# Mutating a helical minibinder against a Bacillota FAD-binding domain

The starting design was an 81-residue minibinder that laid its first and third helices against an FAD-binding FR-type domain-containing protein from Bacillota. All structures and binding effects here were predicted rather than measured, so experiments might show something different.

Target sequence: MYKIMKAEKLADKIFLMDVHAPRVASHCEPGQFVIVKMDEKGERIPLTICDYDREAGTITIVVQEVGASTTKMGTLKEGDYFRDFTGPLGCASEFVHEDLETLKNKKCCL

Starting binder: SEEKAILEEIQQRMLFFVYRLKKLVKAKKISIKEGKKAFRREMKFIINIMKQYKGLRKNIREFKRRMREVMDYFIREIKKQ

Modelled complex:
Amino acid sequence: MYKIMKAEKLADKIFLMDVHAPRVASHCEPGQFVIVKMDEKGERIPLTICDYDREAGTITIVVQEVGASTTKMGTLKEGDYFRDFTGPLGCASEFVHEDLETLKNKKCCL
Amino acid sequence: SEEKAILEEIQQRMLFFVYRLKKLVKAKKISIKEGKKAFRREMKFIINIMKQYKGLRKNIREFKRRMREVMDYFIREIKKQ
């Protein structure tokens, strides 16, 4: 079980969460992703790791509500849990190094 | 449904980018003006990708509006400090 430590609305249908996942937090880099499930039968949802705190053992995700699963996720509050929070997966982003010139030269990988 | 997955990936990528810009501005590694310029540049880049998918063209206006709302929210929060 992965506790929601912070939930914040950033804009209509867009929210931020810090999730307690210490094993993920100790190994991840920004731009990698996690796969989450709200409950045992829930849909697997890939979400980008926007930030982390290795000491607190937390992962920051930012989510837009686009369907039933992410809309339901947006109703979760501080103190609620994810059933699964698997990661880190994928590759770190060049944004980790904070060079805007690097960002200008990158294409979106879709 | 393949275009739905592409849209979700685009949204996640842009939200990540805006969040990381917010960190740079808050840390004063770039100015608010530089952050807004980088936001507009990345938005234009992603919109050009969306235009390559006929089914995503209808989502462009909403996408732009919501990402701008997030950027504006972050800038307001930074200015409160």

Helix 1 supplied most of the interface. Its Gln12 hydrogen-bonded to the backbone of the target's strands, Leu15 and Phe16 packed on either side, and Tyr19, Arg20 and Lys23 gathered around target Asp51. From helix 3, Arg66 paired with target Asp12, while Val70, Tyr73 and Phe74 covered target Leu10. Each mutant was made from the best design at that point, called the parent sequence.

## p.Gln12Trp, p.Ile49Trp and p.Tyr53Trp

Predicted affinity after p.Gln12Trp, p.Ile49Trp and p.Tyr53Trp was far lower, and the binder could not be placed reliably. Binder Gln12 had hydrogen-bonded to the backbone of target Thr48 and Val62, while the other two positions had no steady contact. An indole probably could not replace that amide, although any of the tryptophans might have done harm.

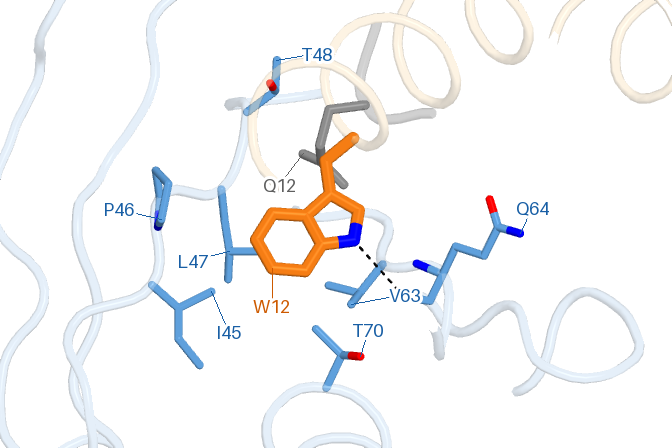
Close-up of p.Gln12Trp, with the old side chain gray, the new one orange, and target residues including Leu47 and Thr48 blue. Throughout, dashed lines are the polar contacts of just the one model drawn; the description keeps to bonds found in a majority of the models.

## p.Arg41Leu

Built from the parent sequence, the p.Arg41Leu mutant was the weaker predicted binder. Arg41 on binder helix 2 had rested against target Lys104, whereas leucine found no lasting partner, perhaps for lack of reach. Binder Leu15 also lost target Val63.

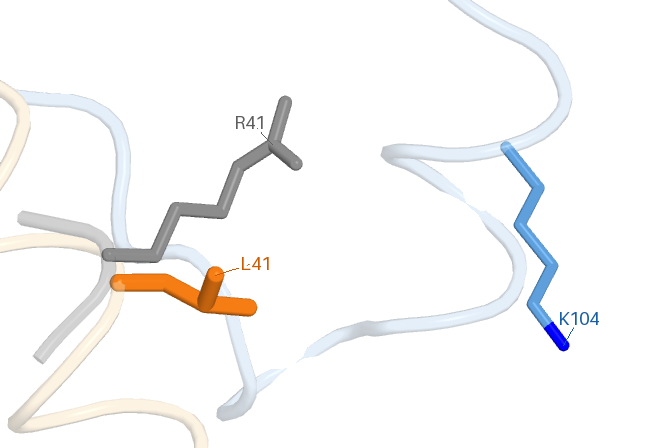
The p.Arg41Leu site with target Lys104.

## p.Arg20Leu, p.Glu69Pro and p.Phe74Tyr

With p.Arg20Leu, p.Glu69Pro and p.Phe74Tyr in place, the binder was modelled to hold much more loosely, in a shifted pose. Binder position 20 lost its hydrogen bond to the target Cys50 backbone and its salt bridge to Asp51, and position 74 left target Leu10. Proline gave up the glutamate's packing on target Ala11 and may have distorted helix 3, but the effects could not be separated.

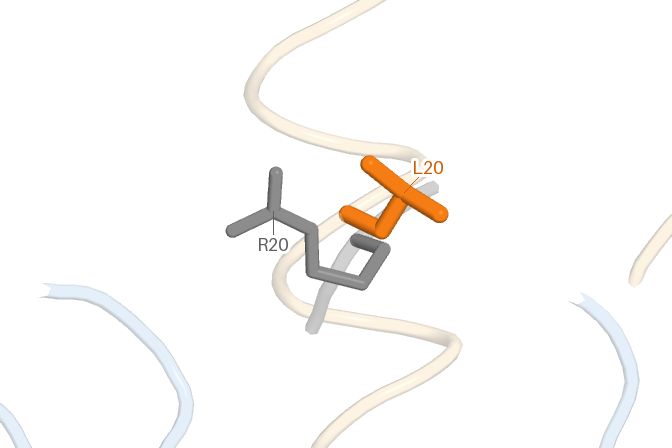
The p.Arg20Leu site, with the old binder laid onto the new pose and no target residue near enough to draw.

## p.Phe16Met

When p.Phe16Met was introduced, predicted binding was greatly weakened. The binder's phenyl ring had lain against target Pro30, Gly31, Thr48, Cys50, Ser93 and Phe95. Methionine reached target Glu94 but lost Pro30, Ser93 and Phe95, and binder Gln12 traded its backbone bond at target Val62 for one at Pro46. This broad patch seemed to need a flat ring more than a flexible hydrophobic chain.

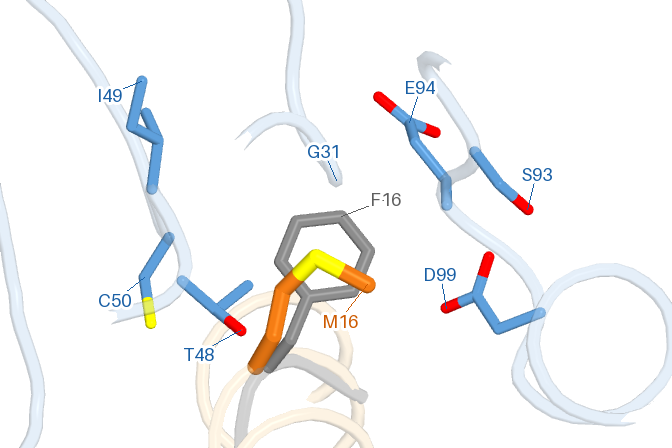
The p.Phe16Met site near target Gly31, Thr48, Cys50 and Glu94, with the old binder overlaid on the new pose.

## p.Glu8Phe

The p.Glu8Phe mutant was expected to bind more strongly than the parent sequence. Binder Glu8 had touched only target Val66, while phenylalanine also reached Ile45, Leu47, Val63 and Thr70. That largely nonpolar surface presumably suited a ring better than a carboxylate, which is costly to bury. This mutant became the parent sequence.

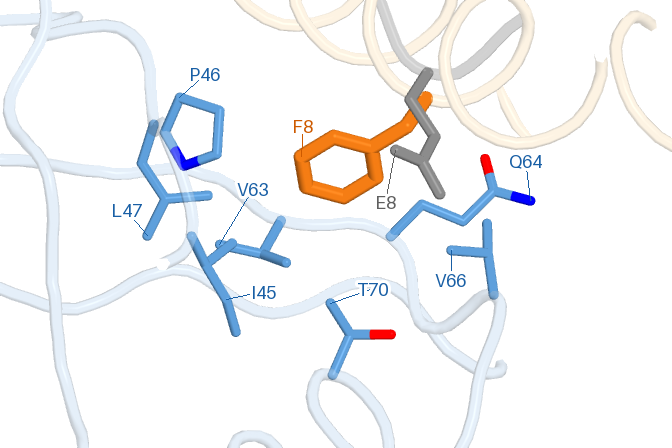
The p.Glu8Phe site among target Ile45, Leu47, Val63, Val66 and Thr70.

## p.Met67Lys

Computed affinity following p.Met67Lys turned out far lower. Binder Met67 had only grazed target Gln64, and lysine made no stable contact, yet the pose shifted and neighbouring Arg66 lost its hydrogen bond to the target Asp12 backbone. So slight a direct contact explained little; methionine may instead have supported the binder's own packing.

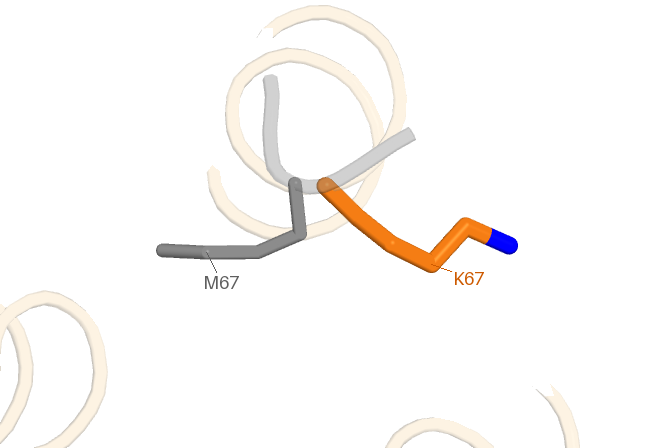
The p.Met67Lys site, with the old binder overlaid on the new pose and no target residue within drawing range.

## p.Gln12Ser

The p.Gln12Ser mutant was predicted to be a weaker binder than its parent. Serine merely brushed target Thr48, apparently too short to make glutamine's backbone hydrogen bonds. The loss extended one helical turn away, where binder Phe8 let go of target Ile45, Leu47 and Val63.

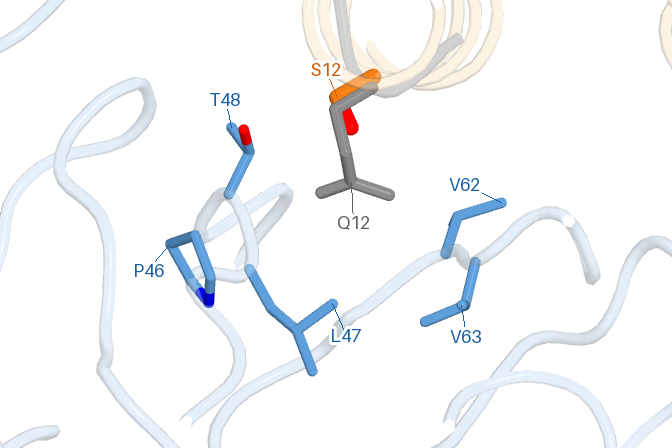
The p.Gln12Ser site beside target Leu47, Thr48 and Val62.

## p.Leu15Trp

Once it carried p.Leu15Trp, the binder was predicted to bind far more loosely. Tryptophan kept leucine's contacts with target Ile14 and Val62 but exchanged Val63 for Gln64. Binder Gln11 lost target Gln64, and binder Tyr19 lost its hydrogen bond to target Asp51, suggesting that the extra bulk unsettled the helix's fit.

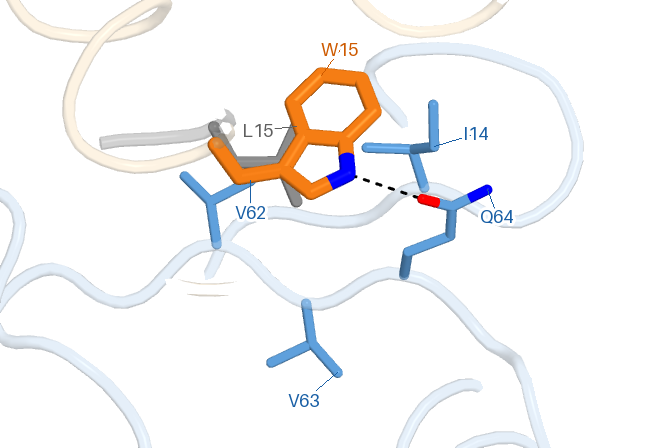
The p.Leu15Trp site with target Ile14, Val62, Val63 and Gln64.

## p.Arg20Phe

Introducing p.Arg20Phe weakened modelled binding. The ring lay against target Phe95, Val96 and Leu103, but could neither hydrogen-bond to the target Cys50 backbone nor pair with Asp51 as arginine had. The new nonpolar packing apparently did not repay the polar losses.

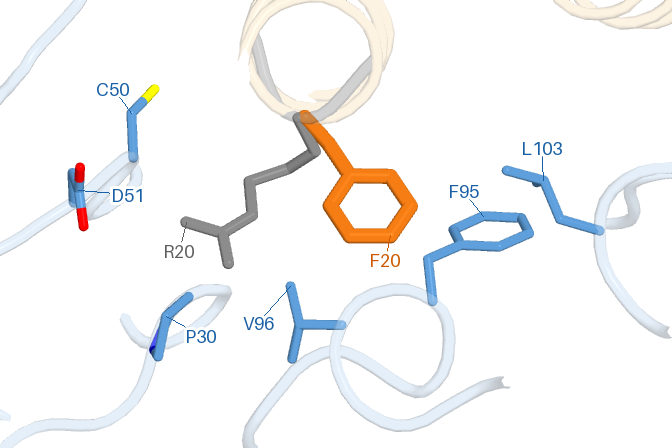
The p.Arg20Phe site with target Cys50, Asp51, Phe95, Val96 and Leu103.

## p.Gln12Tyr, p.Phe45Leu and p.Arg66Lys

The mutant combining p.Gln12Tyr, p.Phe45Leu and p.Arg66Lys was expected to bind much more weakly, and it had no dependable pose. It altered two binder residues that had hydrogen-bonded to target backbone, Gln12 and Arg66. Binder Phe45 had made no steady target contact, though it might have mattered to the fold. No single mutation could be blamed.

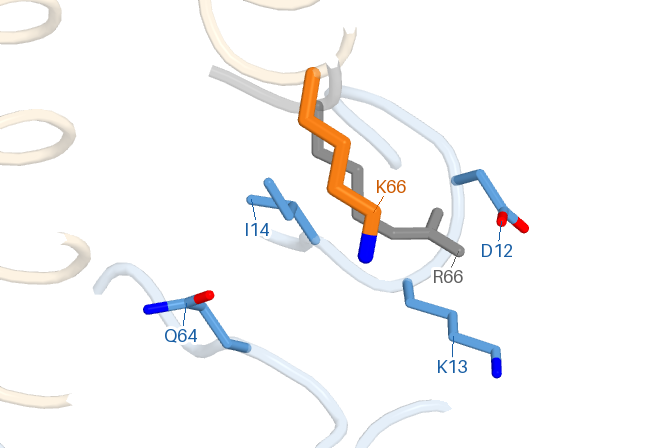
The p.Arg66Lys site with target Asp12, Lys13, Ile14 and Gln64.

## p.Arg20Gln, p.Arg40Lys and p.Ile47Val

Predicted affinity after p.Arg20Gln, p.Arg40Lys and p.Ile47Val was essentially unchanged, and the parent sequence was retained. Binder Gln20 kept the hydrogen bond to the target Cys50 backbone and the packing on Phe95, but lost Pro30 and the Asp51 salt bridge. The two helix 2 positions stayed off the interface. The backbone bond therefore seemed to matter more than the charge.

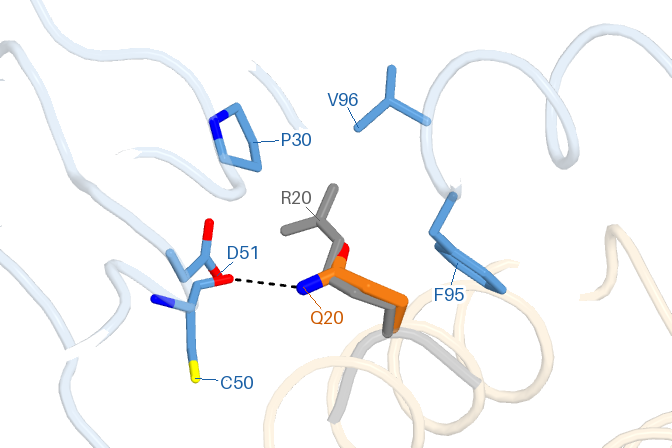
The p.Arg20Gln site with target Pro30, Cys50, Asp51 and Phe95.

## p.Arg20Tyr

Made from the same parent sequence, p.Arg20Tyr was the weaker predicted binder. Tyrosine leaned on target Phe95 and Val96 and hydrogen-bonded to the Phe95 backbone, giving up Cys50 and Asp51. A hydrogen bond elsewhere was seemingly no substitute for the one arginine and glutamine shared.

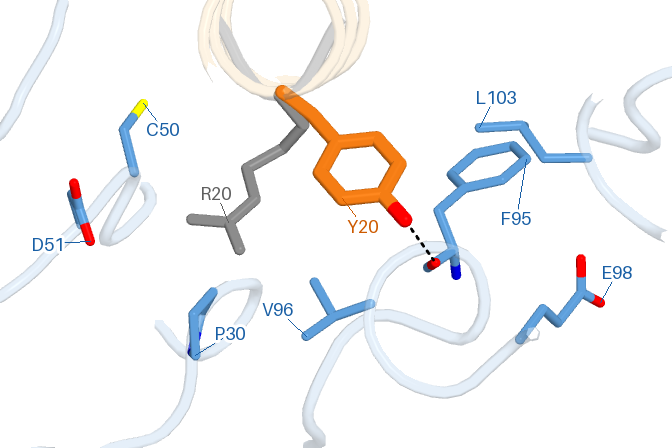
The p.Arg20Tyr site near target Cys50, Asp51, Phe95 and Val96.

## p.Leu15Ile, p.Leu21Phe and p.Phe74Asn

With p.Leu15Ile, p.Leu21Phe and p.Phe74Asn installed, modelled binding was far looser and the placement uncertain. The original side chains had all made nonpolar contacts: position 15 with target Ile14, Val62 and Val63, position 21 with target Phe95, and position 74 with target Leu10. Altered branching, added bulk or the polar asparagine could each have contributed.

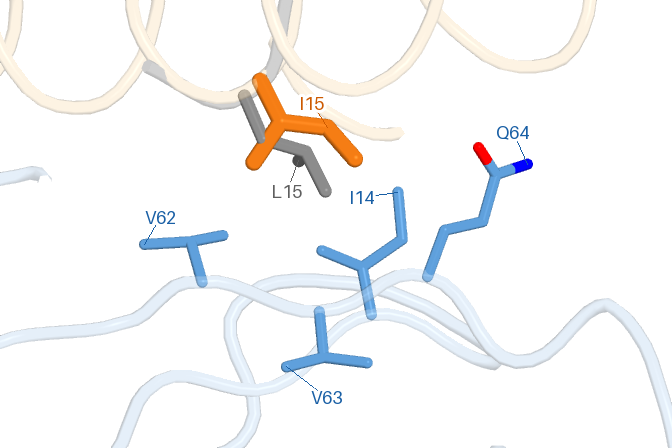
The p.Leu15Ile site beside target Ile14, Val62, Val63 and Gln64.

## p.Gln12Arg

When p.Gln12Arg entered the parent sequence, predicted binding fell sharply and the binder took a different pose. Arginine hydrogen-bonded to the backbone of target Gly31 and Cys91 instead of Thr48 and Val62, and lay against target Phe33 and Thr48. It was probably too long for the space glutamine had occupied.

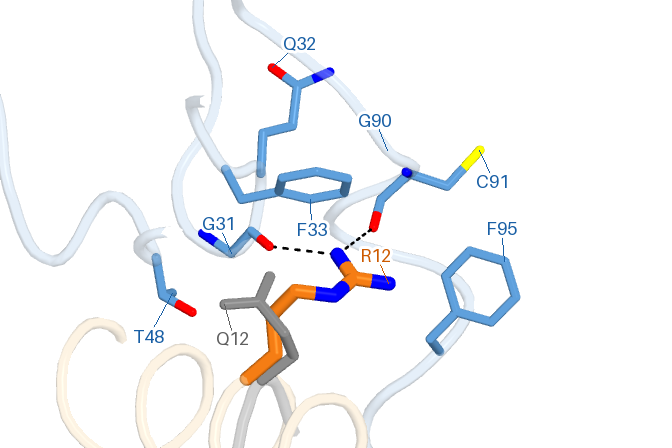
The p.Gln12Arg site with target Gly31, Phe33, Thr48 and Cys91, the old binder superposed on the new pose.

## p.Phe17Ile, p.Asp72Asn and p.Phe74Tyr

The mutant carrying p.Phe17Ile, p.Asp72Asn and p.Phe74Tyr was expected to bind more strongly, and it became the parent sequence. In the binder, Ile17 dropped phenylalanine's contact with target Phe95, position 72 stayed off the interface, and Tyr74 remained on target Leu10. Binder Arg13 gained a hydrogen bond to target Ser93, while binder Phe8 lost target Val63. These contacts did not clearly explain the gain or single out a mutation.

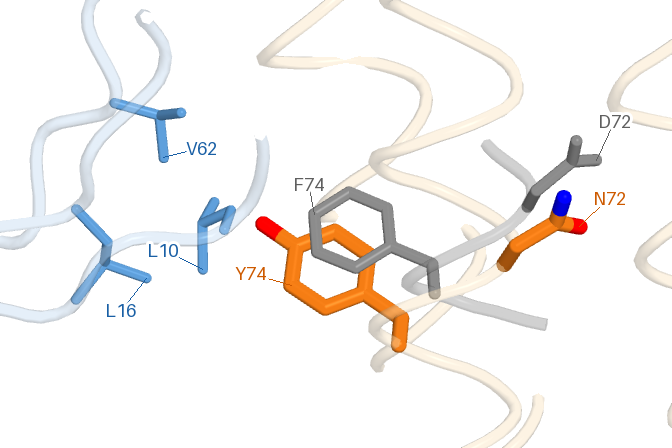
The p.Phe74Tyr and p.Asp72Asn sites with target Leu10, Leu16 and Val62.

## p.Phe16Lys, p.Arg20Asn and p.Tyr74Leu

Computed affinity following p.Phe16Lys, p.Arg20Asn and p.Tyr74Leu was far lower, with no trustworthy pose. Lysine put a charge where a ring had covered target Pro30 and Cys50, asparagine may have been too short to reach that cysteine's backbone, and leucine replaced a ring on target Leu10. Their individual costs remained unknown.

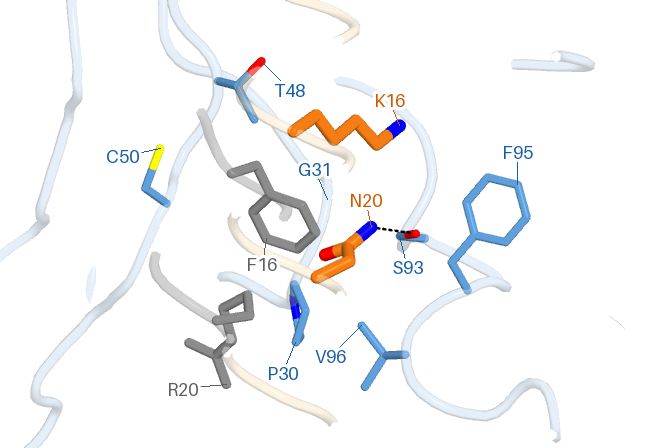
The p.Phe16Lys and p.Arg20Asn sites with target Pro30, Thr48, Cys50 and Phe95.

## p.Glu9Tyr, p.Leu21Trp and p.Leu24His

The mutant built with p.Glu9Tyr, p.Leu21Trp and p.Leu24His was by far the weaker predicted binder. Binder Tyr9 met target Leu103 and Leu110, where glutamate had only skimmed the latter, and binder Arg13 paired with target Asp99, but the pose shifted. Positions 21 and 24 had no persistent target contact before or after, so their new rings may have disturbed the helical bundle.

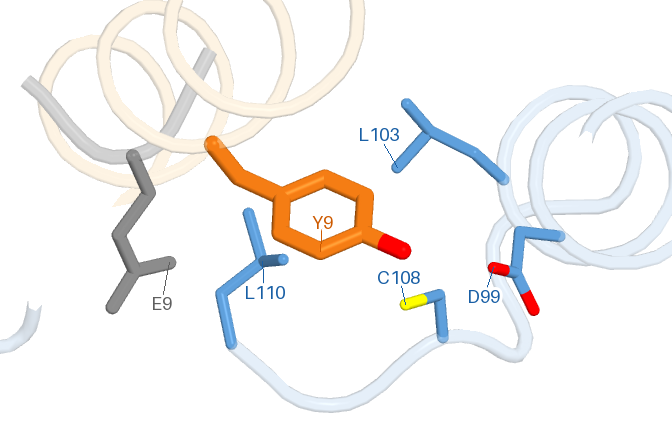
The p.Glu9Tyr site near target Asp99, Leu103, Cys108 and Leu110.

## p.Glu9Met, p.Ile17Met and p.Leu24Thr

Once p.Glu9Met, p.Ile17Met and p.Leu24Thr were made, the binder was predicted to hold more loosely. Binder Met9 settled on target Leu110 and binder Met17 on target Phe95, while position 24 still lacked a steady partner. The added contacts did not explain the loss; threonine's poor helix propensity was one possibility.

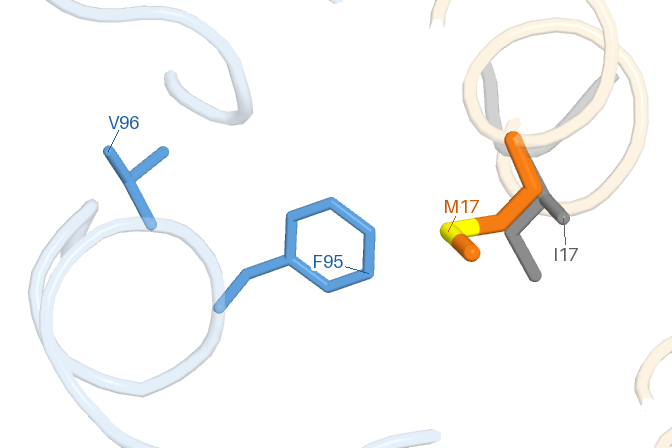
The p.Ile17Met site with target Phe95 and Val96.

## The final design and what the target wanted

The best design carried p.Glu8Phe, p.Phe17Ile, p.Asp72Asn and p.Phe74Tyr. It had a confidently modelled interface and was predicted to bind far better than the start.

Final binder: SEEKAILFEIQQRMLFIVYRLKKLVKAKKISIKEGKKAFRREMKFIINIMKQYKGLRKNIREFKRRMREVMNYYIREIKKQ

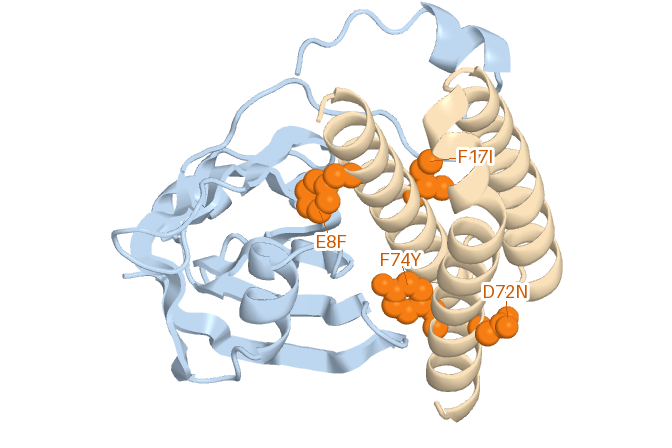
The final complex, with the target pale blue, the binder pale orange and side chains that differ from the start as orange spheres.

The predictions favored an interface carried by binder helix 1. They called for a nonpolar ring at position 8 over target Ile45, Leu47 and Val66, glutamine at 12 to reach the strand backbone, a leucine-sized side chain at 15, and phenylalanine at 16. Position 20 did best with a long hydrogen-bond donor, arginine or glutamine, directed at the target Cys50 backbone. Binder Tyr19 and Lys23 engaged target Asp51, though neither was varied. On helix 3, Arg66 held target Asp12 and aromatics at 73 and 74 covered target Leu10, but none was tested alone.

The predictions disfavored shorter or bulkier residues at binder position 12, tryptophan at 15, methionine at 16, rings at 20, leucine at 41 and lysine in place of Met67. Extra hydrophobic contact around target Phe95, Leu103 and Leu110 brought no net predicted gain in the mutants that added it, so the better prospect was to cover the nonpolar patch beside position 8 while preserving the hydrogen bonds to the target's backbone.